# Substitutions in a minibinder against a hydrogenase maturation protease

The target was the hydrogenase maturation protease from Sulfolobaceae.

Target sequence: MDLTGPPTLAALGYLYQGDYSIPLRAMEELRREGLEVLDLSLGAFKAASLLQHVSPSILVILTAERRGKRELRLYRPGGVVSPFSTWMEISTSVKAYYMDVDTFLKVSRSLGVLPDLTLVLECEVERDEGMELSQWGKECLRMMKEKAMELLRDTSVISTTPLRDLE

Starting binder sequence: SREERRRRMEAELEAARRTAEKLRRFLEEIHAQILRRIREVEEAGEGNGERARRLRRYLAMLEIFMELAPRLYRDEARDIREKYAQ

Modelled complex:
């Protein structure tokens, strides 16, 4: 029996850093279509407080990161390897303007605010500066929006989605 | 309604309070682990070595952050109350 609410979309991205802005652009476009999307780009404590408040049963994080392969990725966060490095990341993220997705996942998992059923939908970053997306970034934004809406309708893929461990 | 807004504000404040408590517990666990590691290094006769000095530096930084961490809740609570005052 699943008594939890519907999937919740959230965005983690950064304006003015090229393709890193894809998730925030996706958030704006989805909001214009009437969907609610949480903004997790507010720093570690505010983001954790928001997750604690909403307490989603299934969380889908829209994000962008440089991994070295041009693709749209879907994965589930795995376990956290080192508590010492995590507290340094917490202290830095509370005071910093930015927080990459790996740091966000480690911090939120370590604080116990990351839902067990979390999916990460992640565009590869090619351009990392300036106000504009790369040509790939524009294509990935379109695909991200389509996939996000697909996941809102059907989350059965979560059981077959690969894990990616958090270092 | 005014009552509904107050309830939403109170729920957000409670979430921020719970998050601060979780952060406090996490930092206290790390603090205990660093102290244990320092004791282990001292018991091994290396209390004046570079590892012991590095661990003591980490401990000092952590203790400073632990003293400052409660302000995160206070600042967030202020922001939440201002949000609902409008």
């Amino acid at each position: 029996m699943d008594l939890t609410g519907p999937p919740t979309l959230a965005a983690l991205g950064y304006l003015y850093q090229g393709d890193y802005s894809i998730p925030l652009r996706a958030m704006e476009e989805l909001r214009r279509e009437g969907l609610e999307v949480l903004d997790l780009s507010l720093g570690a404590f505010k983001a954790a407080s928001l997750l604690q408040h909403v307490s989603p049963s299934i969380l889908v994080i829209l994000t962008a990161e440089r991994r070295g392969k041009r693709e749209l990725r879907l994965y589930r966060p795995g376990g956290v390897v080192s508590p010492f490095s995590t507290w340094m990341e917490i202290s830095t993220s509370v005071k910093a303007y930015y927080m990459d997705v790996d740091t966000f996942l480690k911090v939120s998992r370590s604080l116990g605010v990351l839902p067990d059923l979390t999916l990460v939908l992640e565009c590869e970053v090619e351009r990392d500066e300036g106000m504009e997306l790369s040509q790939w970034g524009k294509e990935c934004l379109r695909m991200m929006k389509e996939k996000a809406m697909e996941l809102l309708r059907d989350t059965s893929v979560i059981s077959t989605t690969p894990l990616r461990d958090l270092e | 309604s005014r009552e509904e807004r107050r309830r939403r504000m109170e729920a957000e404040l409670e979430a921020a309070r719970r998050t601060a408590e979780k952060l406090r517990r996490f930092l206290e666990e790390i603090h205990a682990q660093i102290l244990r590691r320092i004791r282990e290094v001292e018991e091994a006769g290396e209390g004046n070595g570079e590892r012991a000095r590095r661990l003591r530096r980490y401990l000092a930084m952590l203790e400073i952050f632990m003293e400052l961490a409660p302000r995160l809740y206070r600042d967030e609570a202020r922001d939440i109350r201002e949000k609902y005052a409008q």

All structures and changes in binding were predicted computationally, and none was measured in the lab.

## 1. F26N

F26N was predicted to be strongly deleterious relative to the start. The binder's F26 had rested against target T86, S110 and L111, whereas the variant could not be placed reliably. A small polar amide was probably a poor replacement for a ring covering this partly hydrophobic patch.

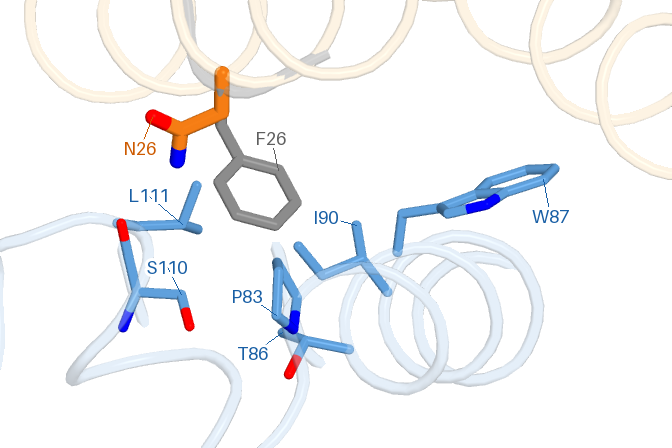
F26N overlaid on the earlier pose, with the old side chain gray, the new one orange, and target residues including T86, S110 and L111 blue. These views use one predicted model apiece and draw its polar contacts as dashes; only those that persist from model to model count as bonds in the text.

## 2. A16E/K22I

The A16E/K22I design underperformed the start in silico. Binder A16 had grazed target F45 and S49, while K22 had hydrogen-bonded to target Q52 and touched L111. No dependable pose emerged. Crowding a charge into position 16 or losing the lysine's hydrogen bond could each have been responsible.

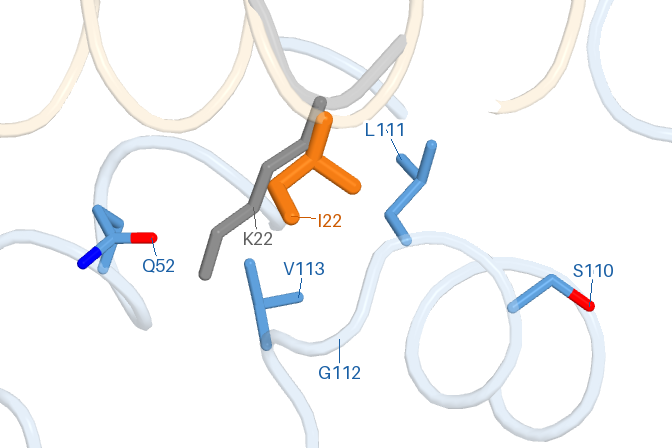
K22I overlaid on the earlier pose, near target Q52 and L111.

## 3. Y73L/E76M

Y73L/E76M was also predicted to be deleterious. Binder Y73 had only brushed target F45, but E76 had packed against that ring and formed a salt bridge with target K46. The new arrangement was uncertain, though removing polar groups beside a lysine may have been costly.

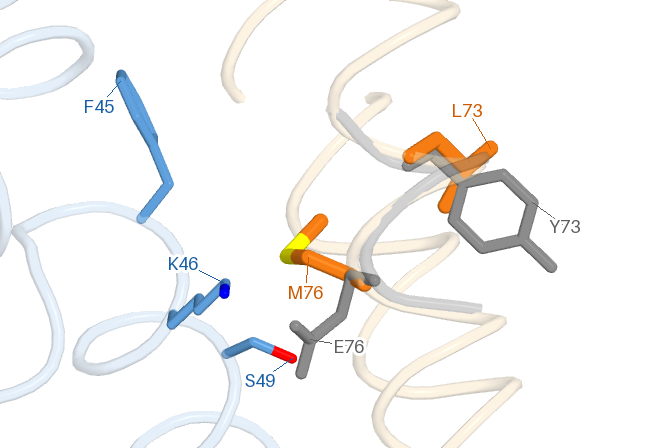
Y73L/E76M beside target F45, K46 and S49.

## 4. K22L/E76W

With K22L/E76W, the binder underperformed in silico, leaving the start as the running best. Leucine could not reproduce the hydrogen bond to target Q52, nor tryptophan the salt bridge to target K46. Without a trustworthy pose or separate substitutions, neither loss could be singled out.

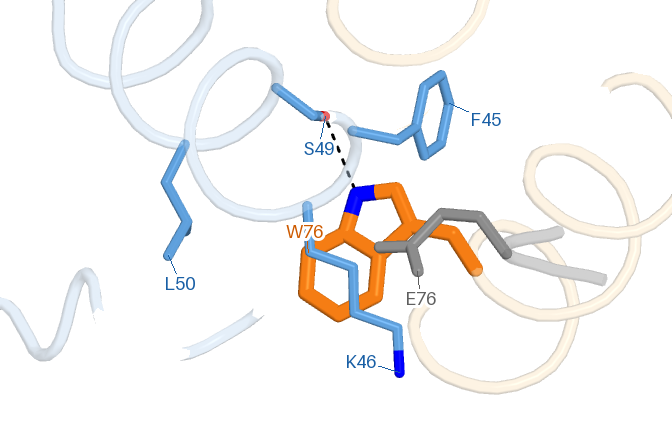
E76W with target F45, K46, S49 and L50.

## 5. R18I

R18I was predicted to be beneficial, and this design became the running best. Both arginine and isoleucine lay against target Q52 from the binder's first helix, so the contacts did not explain the gain. Perhaps the shorter, less flexible side chain made that contact at a lower cost in mobility.

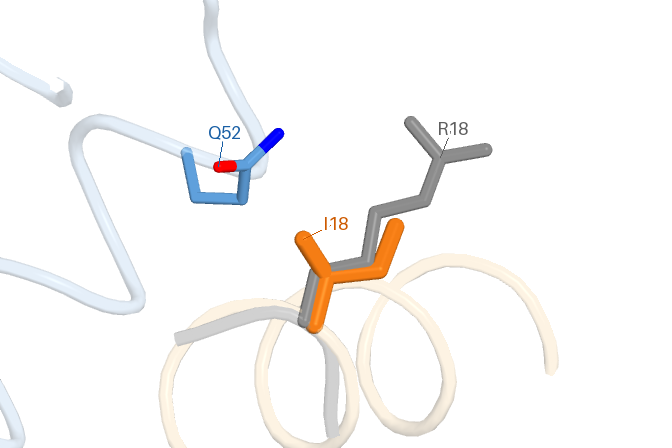
R18I next to target Q52.

## 6. E76A/D79E

E76A/D79E underperformed the running best by a wide margin in silico. Both original acids, on the binder's second helix, had formed salt bridges with target K46, and E76 had also leaned on target F45. The variant had no reliable pose. Alanine removed both charge and reach, whereas D79E kept its charge, making E76A the likelier cause.

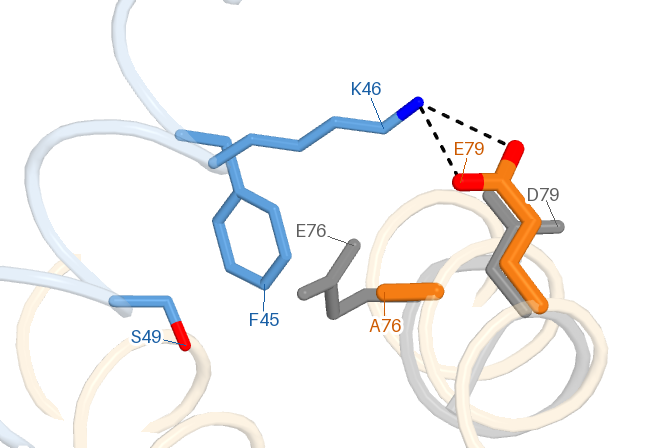
E76A/D79E near target F45, K46 and S49.

## 7. M61K/E76H

M61K/E76H was predicted to be strongly beneficial, and both substitutions were carried forward. Binder H76 gave up the salt bridge but packed against target F45 and K46 and hydrogen-bonded to S49. At binder position 61, methionine's packing against target W87 dwindled to a glancing touch from lysine.

The salt bridge from position 76 was therefore dispensable in this design. Histidine offers a flat ring with polar nitrogens, which plausibly suited a site combining an aromatic ring and a hydroxyl, but its contribution was not isolated from that of M61K.

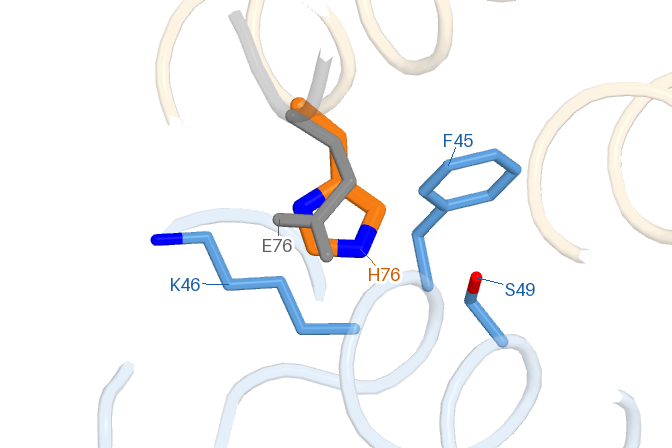
E76H among target F45, K46 and S49.

## 8. I30A/R57W

The I30A/R57W design outperformed the running best in silico and replaced it. Binder I30 had contacted target F84 and W87, while A30 sat against P83. Binder W57 just reached target S91 and T92, where arginine had made no lasting contact.

Elsewhere, binder L23, L27 and Q33 gained contacts with target F45, W87 and P83, respectively. A smaller residue at position 30 may have let the first helix settle more closely, although the tryptophan could also have contributed.

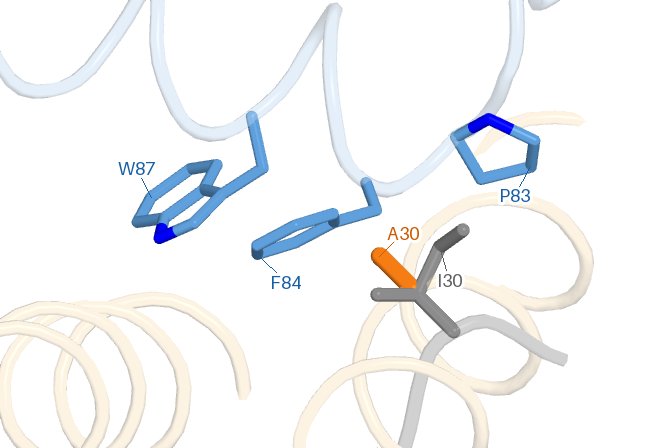
I30A facing target P83, F84 and W87.

## 9. F26L/I34V

F26L/I34V was predicted to be deleterious. Binder L26 kept contact with target P83, S110 and L111 and gained W87, but lost T86 and I90. Binder V34 still met target F84, while binder E29, A30 and Q33 all lost target P83. Both substitutions preserved hydrophobicity but reduced volume, suggesting that size and shape mattered here too.

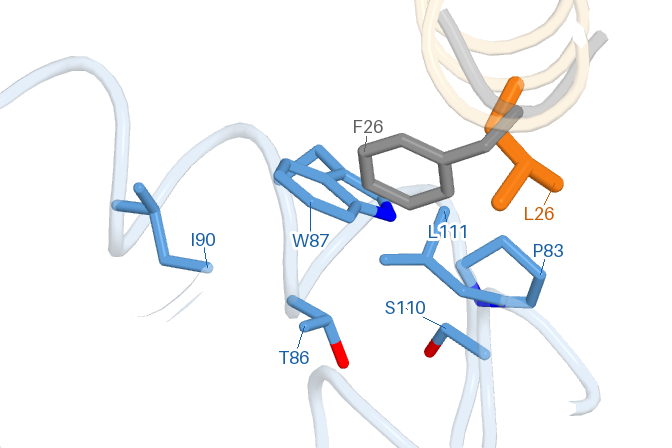
F26L with target P83, T86, W87, I90, S110 and L111.

## 10. T19R

On its own, T19R underperformed severely in silico. Binder T19 had nestled among target F45, A48 and S49, and the variant could not be positioned with confidence. A long, charged side chain probably did not fit where the two helices approached so closely.

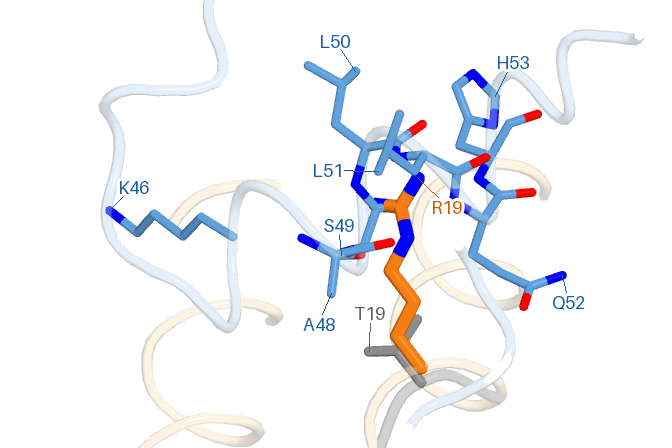
T19R overlaid on the earlier pose, near target A48, S49 and Q52.

## 11. L62F

The prediction for L62F was deleterious. Leucine on the binder's second helix had packed against target W87, but phenylalanine met S91 instead. Binder F26, A30 and Q33 picked up target W87, while F26 lost target P83, T86 and L111. The extra bulk apparently rearranged packing well beyond its own position.

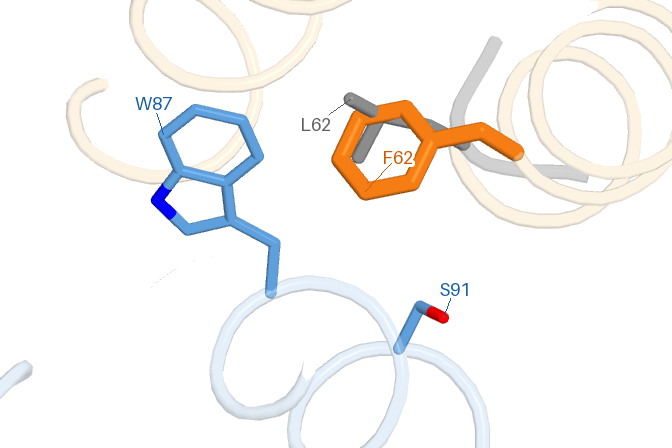
L62F beside target W87 and S91.

## 12. A16L

A16L underperformed the running best in silico. The backbone of binder A16 had hydrogen-bonded to target S49. Leucine gained packing against target F45, but that bond disappeared, as did the one from binder H76 to the same serine. A larger side chain may have held the binder away from this polar partner.

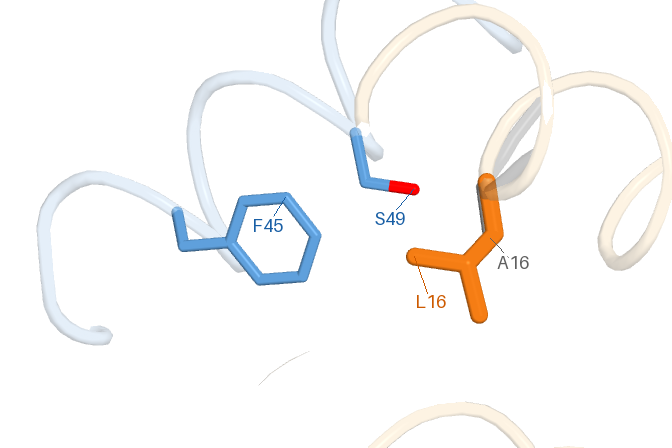
A16L near target F45 and S49.

## 13. D79E

D79E alone was predicted to be neutral and was not kept. Either acid formed the salt bridge with target K46, whose flexibility presumably accommodated the added length. This pointed further toward E76A as the problem in design 6, although the surrounding binder sequence had since changed.

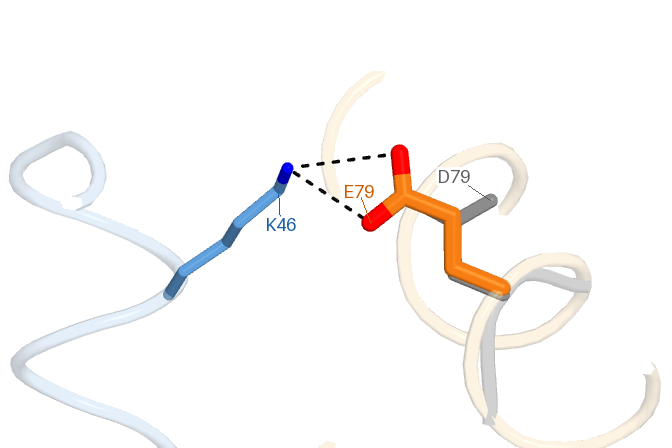
D79E opposite target K46.

## 14. E12A/Q33F

Together, E12A/Q33F were predicted to be strongly deleterious. Binder A12 scarcely reached target H53, against which glutamate had packed. Binder F33 still touched target F84 but lacked glutamine's hydrogen bond to that residue's backbone and its contact with P83. The bond from binder A16 to target S49 also vanished. Both ends of the interface seemed to loosen, and neither substitution could be blamed alone.

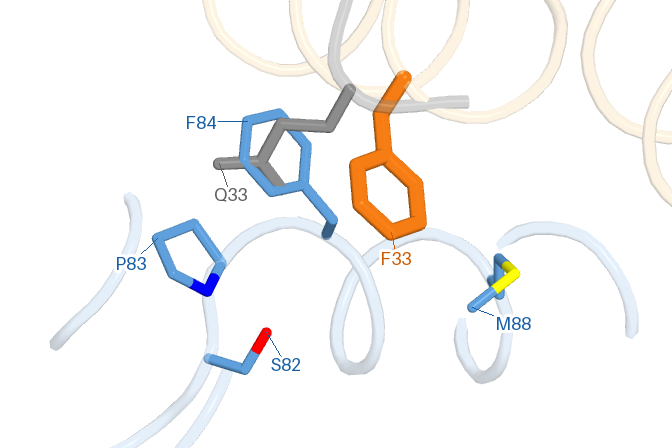
Q33F with target S82, P83, F84 and M88.

## 15. A15S/T19F

A15S/T19F underperformed in silico. Binder S15 lost alanine's contact with target Q52 but hydrogen-bonded to the backbone of H53. Binder F19 left target F45 and reached Q52, L111 and V113. Although binder F65 gained target F45, binder A20 and L72 lost it, and A16 lost its bond to target S49. As with T19R, bulk at position 19 may have disturbed a close fit.

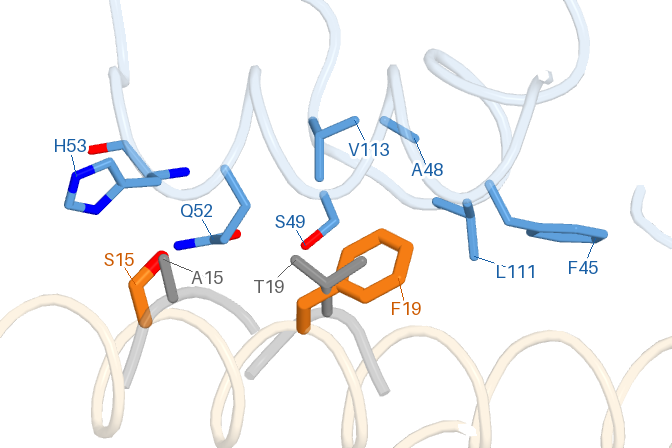
A15S/T19F among target F45, A48, S49, Q52, H53, L111 and V113.

## What the target wanted from a binder

The overall best was design 8, which carried R18I/I30A/R57W/M61K/E76H and greatly outperformed the start in silico.

Final sequence: SREERRRRMEAELEAARITAEKLRRFLEEAHAQILRRIREVEEAGEGNGERARRLRWYLAKLEIFMELAPRLYRDHARDIREKYAQ

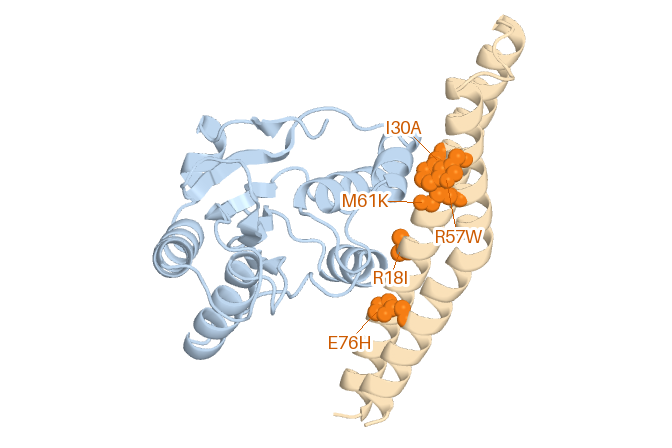
The final complex, with the target pale blue, the binder pale orange and side chains that differ from the start as orange spheres.

On the binder's first helix, the predictions favored a large aromatic residue at position 26, covering target T86, I90 and L111, and compact residues at 16 and 19, near target F45 and S49. Isoleucine was preferred to arginine at 18. Paired substitutions suggested, less firmly, a small residue at 30 and a hydrogen-bonding glutamine at 33.

On the second helix, they favored leucine over phenylalanine at 62, against target W87, and histidine at 76, tested together with lysine at 61. Either acid at 79 suited target K46. The changes to avoid, by these predictions, were shrinking binder F26 and enlarging A16, T19 or L62, where new contacts could come at the expense of existing packing and hydrogen bonds.